The target is Si:ch1073-204b8.1, from Actinopteri.

Target sequence: ESIQLWLSLFLHFTLPSPSPLPDSGAWDVLCSGHHSNRVRGCDKFGCGHFNSKRGSHVHKAVDIVCDDYTVVHAPFTGMLRGRVQPHGDSSTNDDGVELSNSVHCVKIFNIRPSRYKGFVSKGESLGYVLPMQEKYSGITSHLHLQMCDKSDPTPYI

Starting binder: NRLANLTPRQRERQRLLRQMLRIFRRIMRLVAEEPNAGTPVLREFQRRGRGYAAEIEAAIANVDRPGAEEAAKALQQRARAFMRELRRALEALQ

Computed backbone of the complex, before any changes:
């Protein structure tokens, strides 16, 4: 049998495209122990909703309420694409991971990922929330959830 | 067995993933039978190929899980890229 024939068969093989609607319609709850994804309200450090004001910029992400050190779960099945660092420094709160599939792509910040690459299933543990209370006394502890294209994640949470 | 009551869409995806896995494994067996299979380049493809086969197996086992359609399509895209790399490597060894 010709290996080139089998390679051709594989390369022309096609799975059907996913449904245009998101799987199950909603993402899983990211913060362990919570019944829903709660958007951070306003505190003396700002507001957590999409497009909230951040100085001269707007917040192109959503802050999900989650206590320091709490386990964080994958909102959807996909592939971890590597470490993300929003500030580019080595601070204890400058860590996160990118997660994507054929429909969705998110960056999840202010977490310590247990790993940075590989397949994860919806609801699988990703790591834990990095502590905020020591640095930002009075802040509502949270993780930062951003769509890779910076669109509003609110309809999915 | 939770896989006994798949929807028609899930059942079709399961069938297609099994077919994809059979073709994938056939290619990897043929690579192992190449006269130059012992070269470092083809040994590395064989190692990577075992990883992809395991991922396809997992996709079959999880066909009923939320997000499975998106994950399977993403996996197919990566497996295709792997097979294009393999084809180029085999052509270079000719």
């Amino acid at each position: 049998e010709s290996i080139q024939l089998w390679l051709s068969l594989f390369l022309h093989f096609t799975l059907p495209s996913p449904s245009p609607l998101p799987d199950s319609g909603a993402w899983d709850v990211l913060c362990s122990g919570h019944h829903s994804n709660r958007v951070r309200g306003c505190d003396k450090f700002g507001c957590g909703h999409f497009n909230s004001k951040r100085g001269s910029h707007v917040h192109k992400a959503v802050d999900i309420v989650c206590d320091d050190y709490t386990v964080v779960h994958a909102p959807f099945t996909g592939m971890l694409r590597g470490r993300v660092q929003p500030h580019g420094d080595s601070s204890t709160n400058d860590d996160g991971v990118e997660l994507s599939n054929s429909v969705h792509c998110v960056k999840i910040f202010n977490i310590r990922p247990s790993r940075y690459k590989g397949f994860v299933s919806k609801g699988e543990s990703l790591g834990y929330v990095l502590p905020m209370q020591e640095k930002y006394s009075g802040i509502t502890s949270h993780l930062h959830l951003q769509m890779c294209d910076k669109s509003d994640p609110t309809p999915y949470i | 067995n939770r896989l006994a009551n798949l929807t028609p869409r899930q059942r079709e995806r399961q069938r297609l993933l099994r077919q994809m896995l059979r073709i994938f494994r056939r290619i990897m067996r043929l690579v192992a039978e190449e006269p130059n299979a012992g070269t470092p380049v083809l040994r590395e493809f064989q190692r990577r190929g075992r990883g992809y086969a395991a991922e396809i197996e997992a996709a079959i086992a999880n066909v009923d899980r939320p997000g499975a359609e998106e994950a399977a399509k993403a996996l197919q895209q990566r497996a295709r890229a792997f097979m294009r790399e393999l084809r180029r490597a085999l052509e270079a060894l000719q």

Every structure and effect described here comes from computer prediction, not measurement.

Binder Phe24 touches target Phe10, and binder Ile27 meets target Trp6, Leu7 and Phe10. Before I order Phe24 to Tyr with Ile27 to Val, does the pair hurt binding?

Prediction: No, it is essentially neutral, and the starting binder remains the parent. Tyr24 keeps its contact, while Val27 loses target Phe10. New contacts from binder Ile23 and Met83 may compensate.

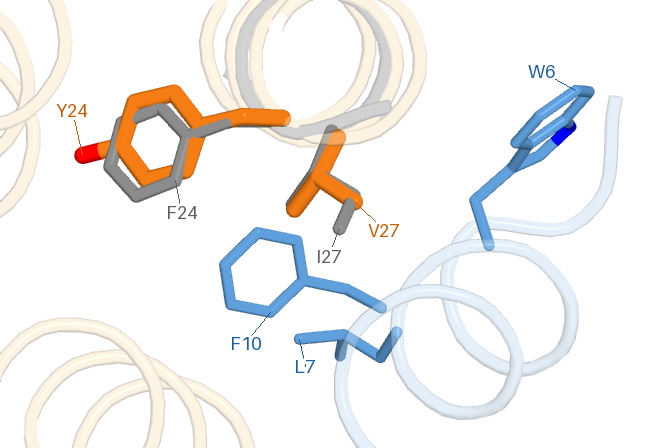
Ile27 to Val and Phe24 to Tyr, with old side chains gray, new ones orange, and target Trp6, Leu7 and Phe10 blue. In every panel, a dashed line is a polar contact in that particular model; the text goes by what most predictions agree on, which may be fewer bonds.

Binder Glu70 rests against target Pro18, while binder Arg78 has no steady partner. What is the binding consequence of Glu70 to Gln with Arg78 to Val?

Prediction: Enhanced binding, and this candidate becomes the parent. Gln70 keeps its contact and adds a backbone-to-backbone hydrogen bond with target Ser102. Val78 only grazes target Arg81, which gains a salt bridge to binder Glu55. Removing a positive charge near that arginine may help, but neither change is tested alone.

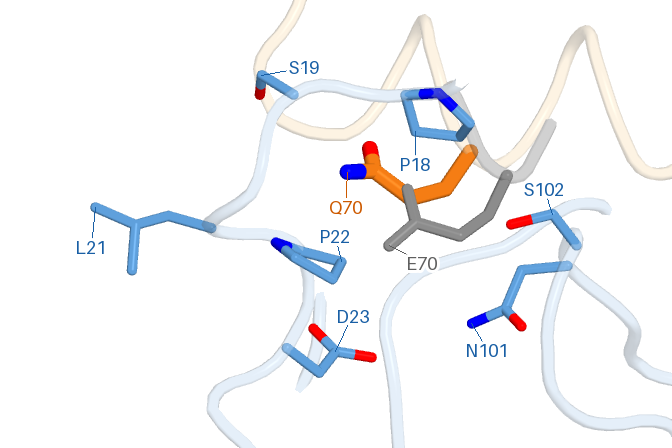
Glu70 to Gln, with target Pro18, Ser19, Asn101 and Ser102.

Binder Lys73 and Gln76 hydrogen-bond to the target backbone, the first at Leu15 and the second at Phe13 and Leu15; binder Val78 grazes target Arg81. What would you anticipate from Lys73 to Tyr, Gln76 to Asn and Val78 back to Arg?

Prediction: An improvement, and all three carry forward. In a shifted pose, Tyr73 lies along target Pro16, Ser17 and Pro18, Asn76 keeps the bond to target Phe13, and Arg78 has no steady partner. Aromatic rings pair well with prolines, which may contribute.

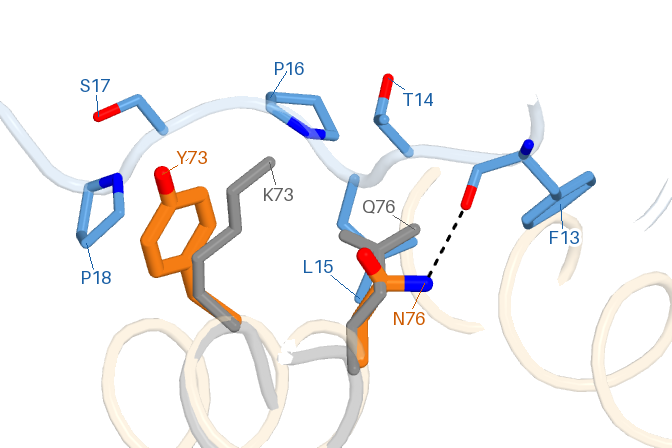
Lys73 to Tyr and Gln76 to Asn beside target Phe13 through Pro18.

Binder Leu30 contacts target Ile3 and Trp6, and binder Glu69 touches target Pro18. Would Leu30 to Gln with Glu69 to Gln hurt?

Prediction: Yes, binding suffers, so the parent stays. The pose shifts, and Gln30 hydrogen-bonds to the target backbone at Glu1 and Ile3 but leaves Trp6. Gln69 keeps its contact. The polar bonds may not repay the lost hydrophobic fit.

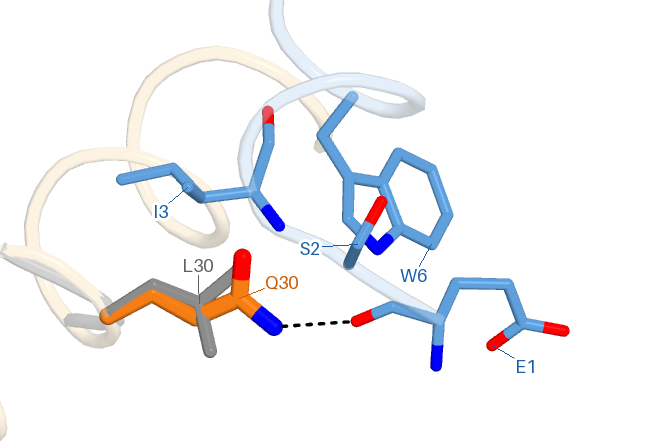
Leu30 to Gln near target Glu1, Ser2, Ile3 and Trp6.

Binder Ile23 sits among target Trp6, Leu9, Phe10 and Phe13, and binder Arg26 touches the same tryptophan. How would you summarise Ile23 to Tyr with Arg26 to Ala?

Prediction: Reduced binding, and neither is kept. Tyr23 loses target Leu9, while Ala26 still reaches target Trp6. Tyrosine may fit this hydrophobic patch poorly, or alanine may cover too little of it.

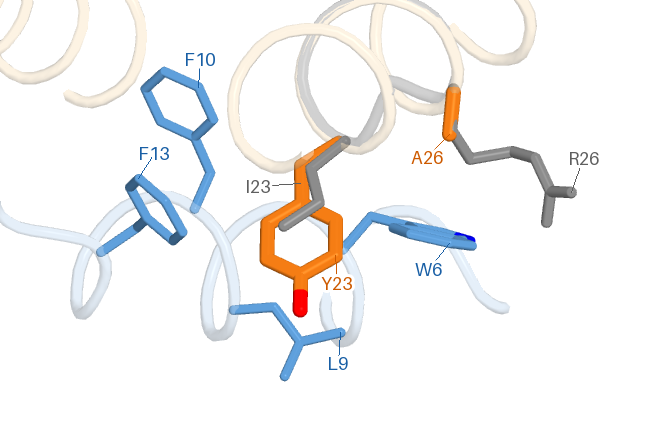
Ile23 to Tyr and Arg26 to Ala, with target Trp6, Leu9, Phe10 and Phe13.

Binder Arg9 has no steady partner, and binder Arg80 lies against target Phe10 and Leu11. If you tried Arg9 to Asn with Arg80 to Tyr, what would you expect?

Prediction: A decline, so the parent stands. Asn9 finds no partner, and Tyr80 retains only target Leu11. The pose shifts and binder Asn76 loses its hydrogen bond, perhaps because a rigid ring cannot follow arginine's flexible path.

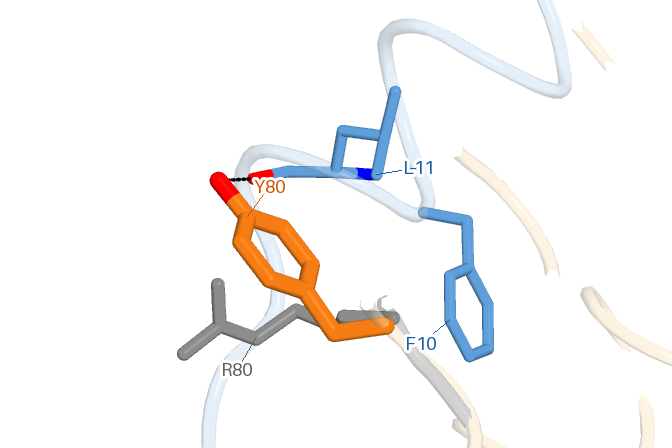
Arg80 to Tyr beside target Phe10 and Leu11.

Binder Leu17 brushes target Leu15, while Gly67, in a binder loop, makes no lasting contact. Does binding suffer with Leu17 to Trp and Gly67 to Trp?

Prediction: Yes, and both are dropped. Trp17 meets target Leu15 and Trp67 reaches target Asp28 and Lys122, while binder Leu16 loses target Pro16. These contacts do not readily explain the decline.

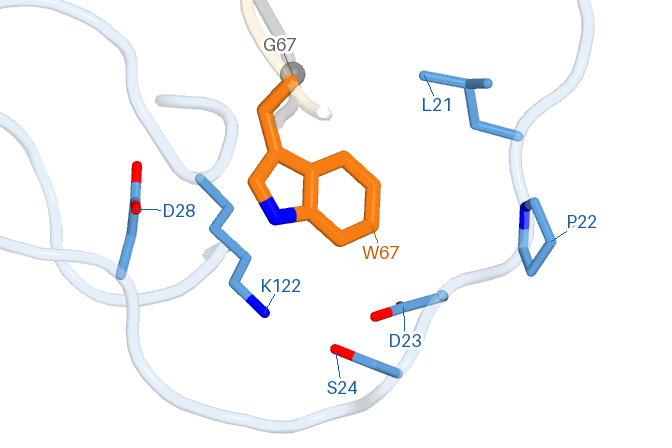
Gly67 to Trp, with target Leu21 through Ser24, Asp28 and Lys122.

Binder Arg13 has no steady partner, and binder Glu69 touches target Pro18. What follows from Arg13 to Asn with Glu69 to His?

Prediction: Essentially unaltered binding, and the parent stays. In a shifted pose, His69 touches target Pro16 and Pro18 and hydrogen-bonds to the backbone of Pro16, which Asn13 grazes. Binder Leu16 loses target Leu15, so gains and losses may cancel.

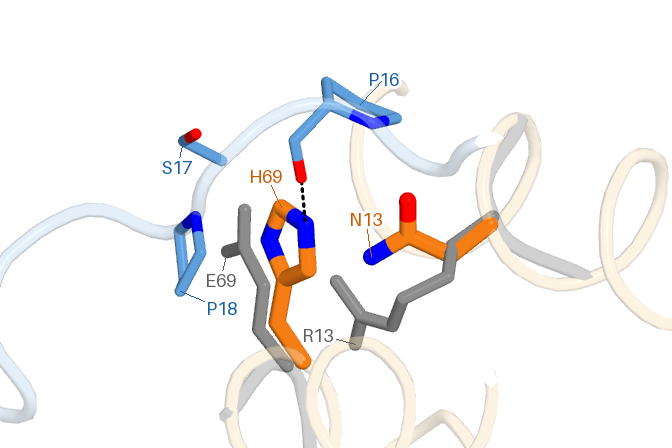
Glu69 to His and Arg13 to Asn near target Pro16, Ser17 and Pro18.

Binder Tyr73 covers target Pro16 through Pro18, while binder Gln77 makes no lasting contact. What would you anticipate from Tyr73 to Ala with Gln77 to Ala?

Prediction: A decline, and neither carries forward. Ala73 reaches only target Pro18, the pose moves, and binder Asn76 loses its hydrogen bond. The missing ring is the likelier cause, though it is not isolated.

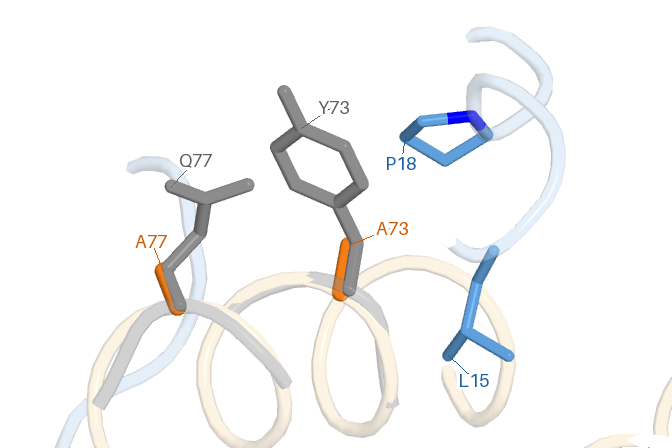
Tyr73 to Ala and Gln77 to Ala, with target Leu15 and Pro18.

Binder Leu16 contacts target Phe13, Leu15 and Pro16; binder Gln19 and Glu69 touch target Phe13 and Pro18, respectively. Before I order Leu16 to Phe, Gln19 to Glu and Glu69 to Arg together, do they hurt?

Prediction: Yes, binding suffers greatly, and the parent stays. The binder shifts, Phe16 trades target Pro16 for Thr14, Glu19 keeps its contact, and Arg69 has no steady partner. A poorer hold on the target's prolines may contribute, but no single change can be blamed.

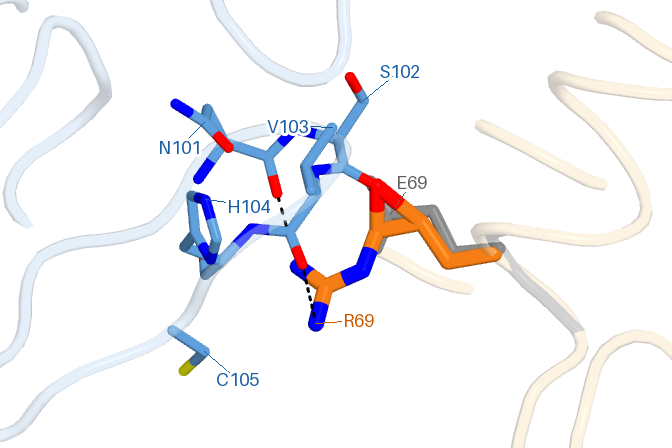
Glu69 to Arg, with target Asn101 through Cys105.

Binder Arg9 lacks a steady contact, and binder Ile27 nestles against target Trp6, Leu7 and Phe10. What is the consequence of Arg9 to Leu with Ile27 to Phe?

Prediction: Greatly reduced binding, and both are discarded. No reliable arrangement of the complex emerges, so the new contacts are unknown. Since the smaller valine is tolerated at binder position 27, phenylalanine may be too bulky.

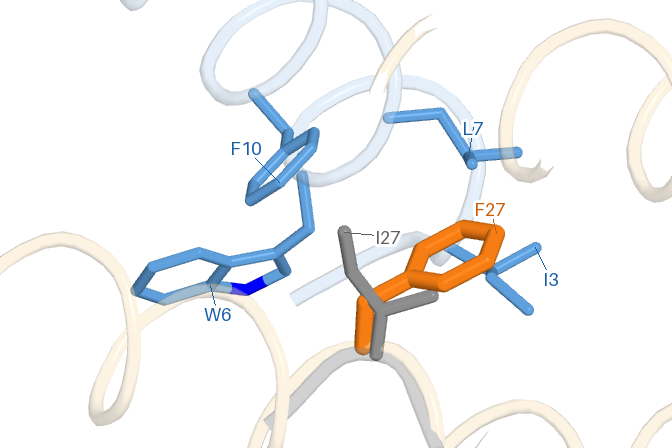
Ile27 to Phe laid onto the parent's pose, with target Ile3, Trp6, Leu7 and Phe10.

Binder Val31 just reaches target Ile3, and binder Glu69 touches target Pro18. If you tried Val31 to Trp with Glu69 to Ile, what would happen?

Prediction: A decline, leaving the parent in place. Trp31 settles against target Ile3 and Ile69 keeps its contact, but the pose shifts and binder Leu16 loses target Pro16. Accommodating the large ring may disturb the fit further along the helix.

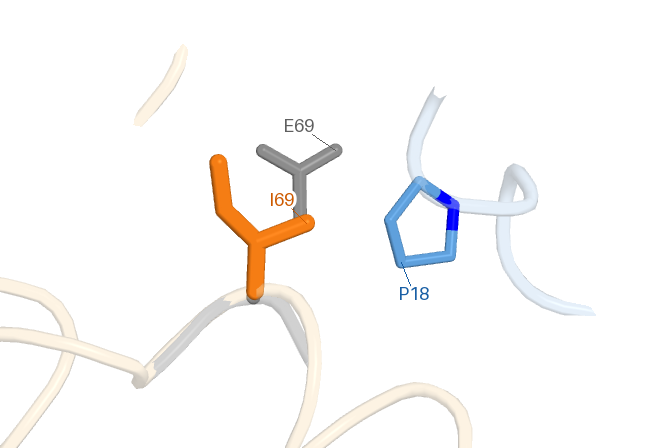
Glu69 to Ile beside target Pro18.

Binder Gln19 leans on target Phe13, and binder Ala72 skims target Leu15. Is there any harm in Gln19 to Arg with Ala72 to Ser?

Prediction: No, the pair is essentially neutral, and the parent stays. Both positions keep their contacts, plausibly because arginine's long stem stands in for glutamine's and serine remains small.

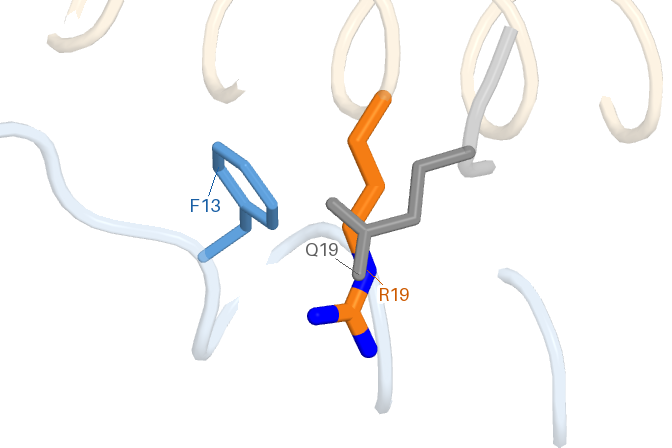
Gln19 to Arg beside target Phe13.

Glu55, on the binder's second helix, has no steady partner in the parent, and binder Arg87 touches target Leu7. How would you summarise Glu55 to Tyr with Arg87 to Gln?

Prediction: Greatly enhanced binding, and this candidate becomes the parent. Tyr55 hydrogen-bonds to target Ser100 and the Asn101 backbone, and lies against Asn101 and Ser102. Gln87 keeps its contact. As the pose shifts, binder Ala58 meets target Met79 and binder Asn62 meets target Phe119. This second patch probably explains the gain, though the changes are not separated.

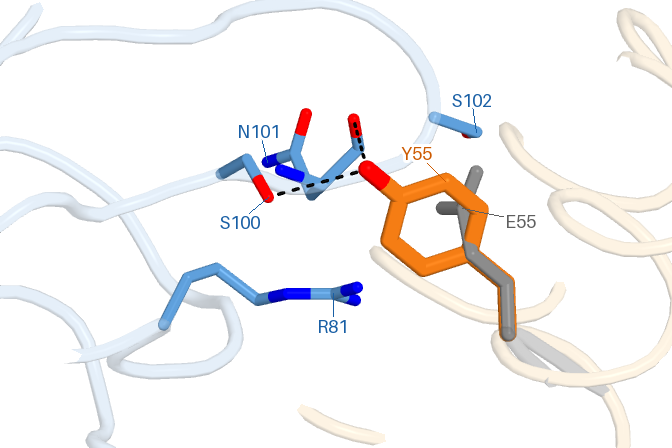
Glu55 to Tyr, with target Arg81, Ser100, Asn101 and Ser102.

Binder Arg65 touches target Phe119 and forms a salt bridge with Glu124, close to the target's like-charged Arg115. Binder Leu75 contacts target Ser102. What would you anticipate from Arg65 to Tyr with Leu75 to Lys?

Prediction: A steep decline, and neither is kept. The binder shifts: Tyr65 grazes target Asp152 and Tyr156, Lys75 reaches target Tyr156 and Ile157, and binder Tyr55 loses its hydrogen bonds. Removing the salt bridge or adding a charge at position 75 may unseat the second patch.

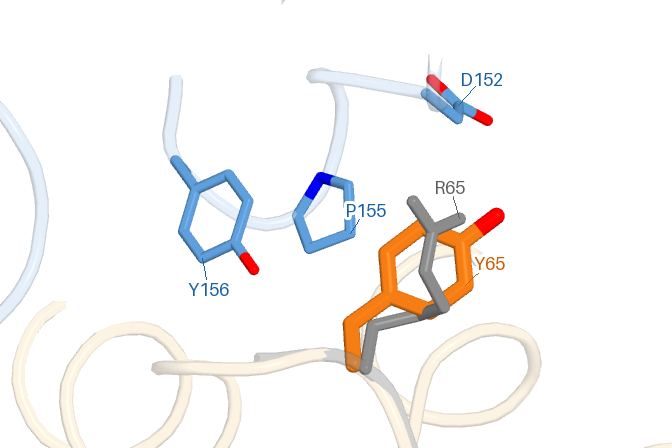
Arg65 to Tyr, with target Asp152, Pro155 and Tyr156.

Which design comes out best?

The candidate carrying Glu55 to Tyr, Glu70 to Gln, Lys73 to Tyr, Gln76 to Asn and Arg87 to Gln has a confidently modelled interface and is predicted to bind far better than the start.

Final binder: NRLANLTPRQRERQRLLRQMLRIFRRIMRLVAEEPNAGTPVLREFQRRGRGYAAYIEAAIANVDRPGAEQAAYALNQRARAFMRELQRALEALQ

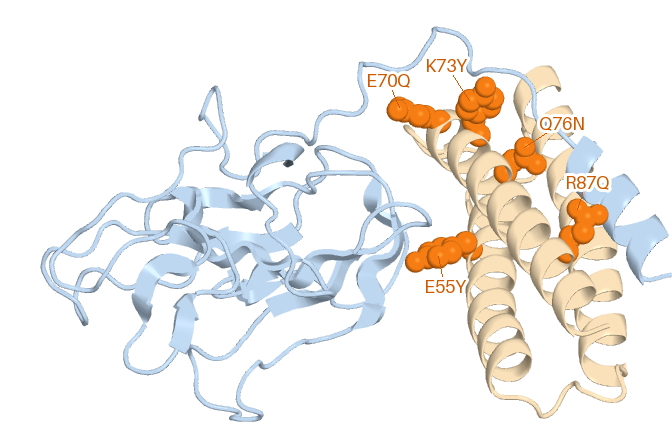
The final complex, with the target pale blue, the binder pale orange and the changed side chains as orange spheres.

What does this target want from a binder?

The predictions favor a hydrophobic face, built from binder Met20, Ile23, Phe24, Ile27, Leu30 and Met83, against target Ile3, Trp6, Leu7 and Phe10. Along the target loop from Phe13 to Pro18, they favor binder Leu16, an aromatic ring at 73 and an amide at 76 that bonds to the backbone. The largest predicted gain comes with a second patch, where binder Tyr55 offers a ring and hydrogen bonds to target Ser100 through Ser102, supported by binder Ala58, Asn62, Arg65 and Leu75.

Because changes come in groups, the warnings are tentative. The predictions disfavor bulky rings at binder positions 16, 23, 27, 31 and 80, a polar residue at 30, alanine at 73, and replacing Arg65 and Leu75 together. New contacts seem to be worth little when they displace an existing fit.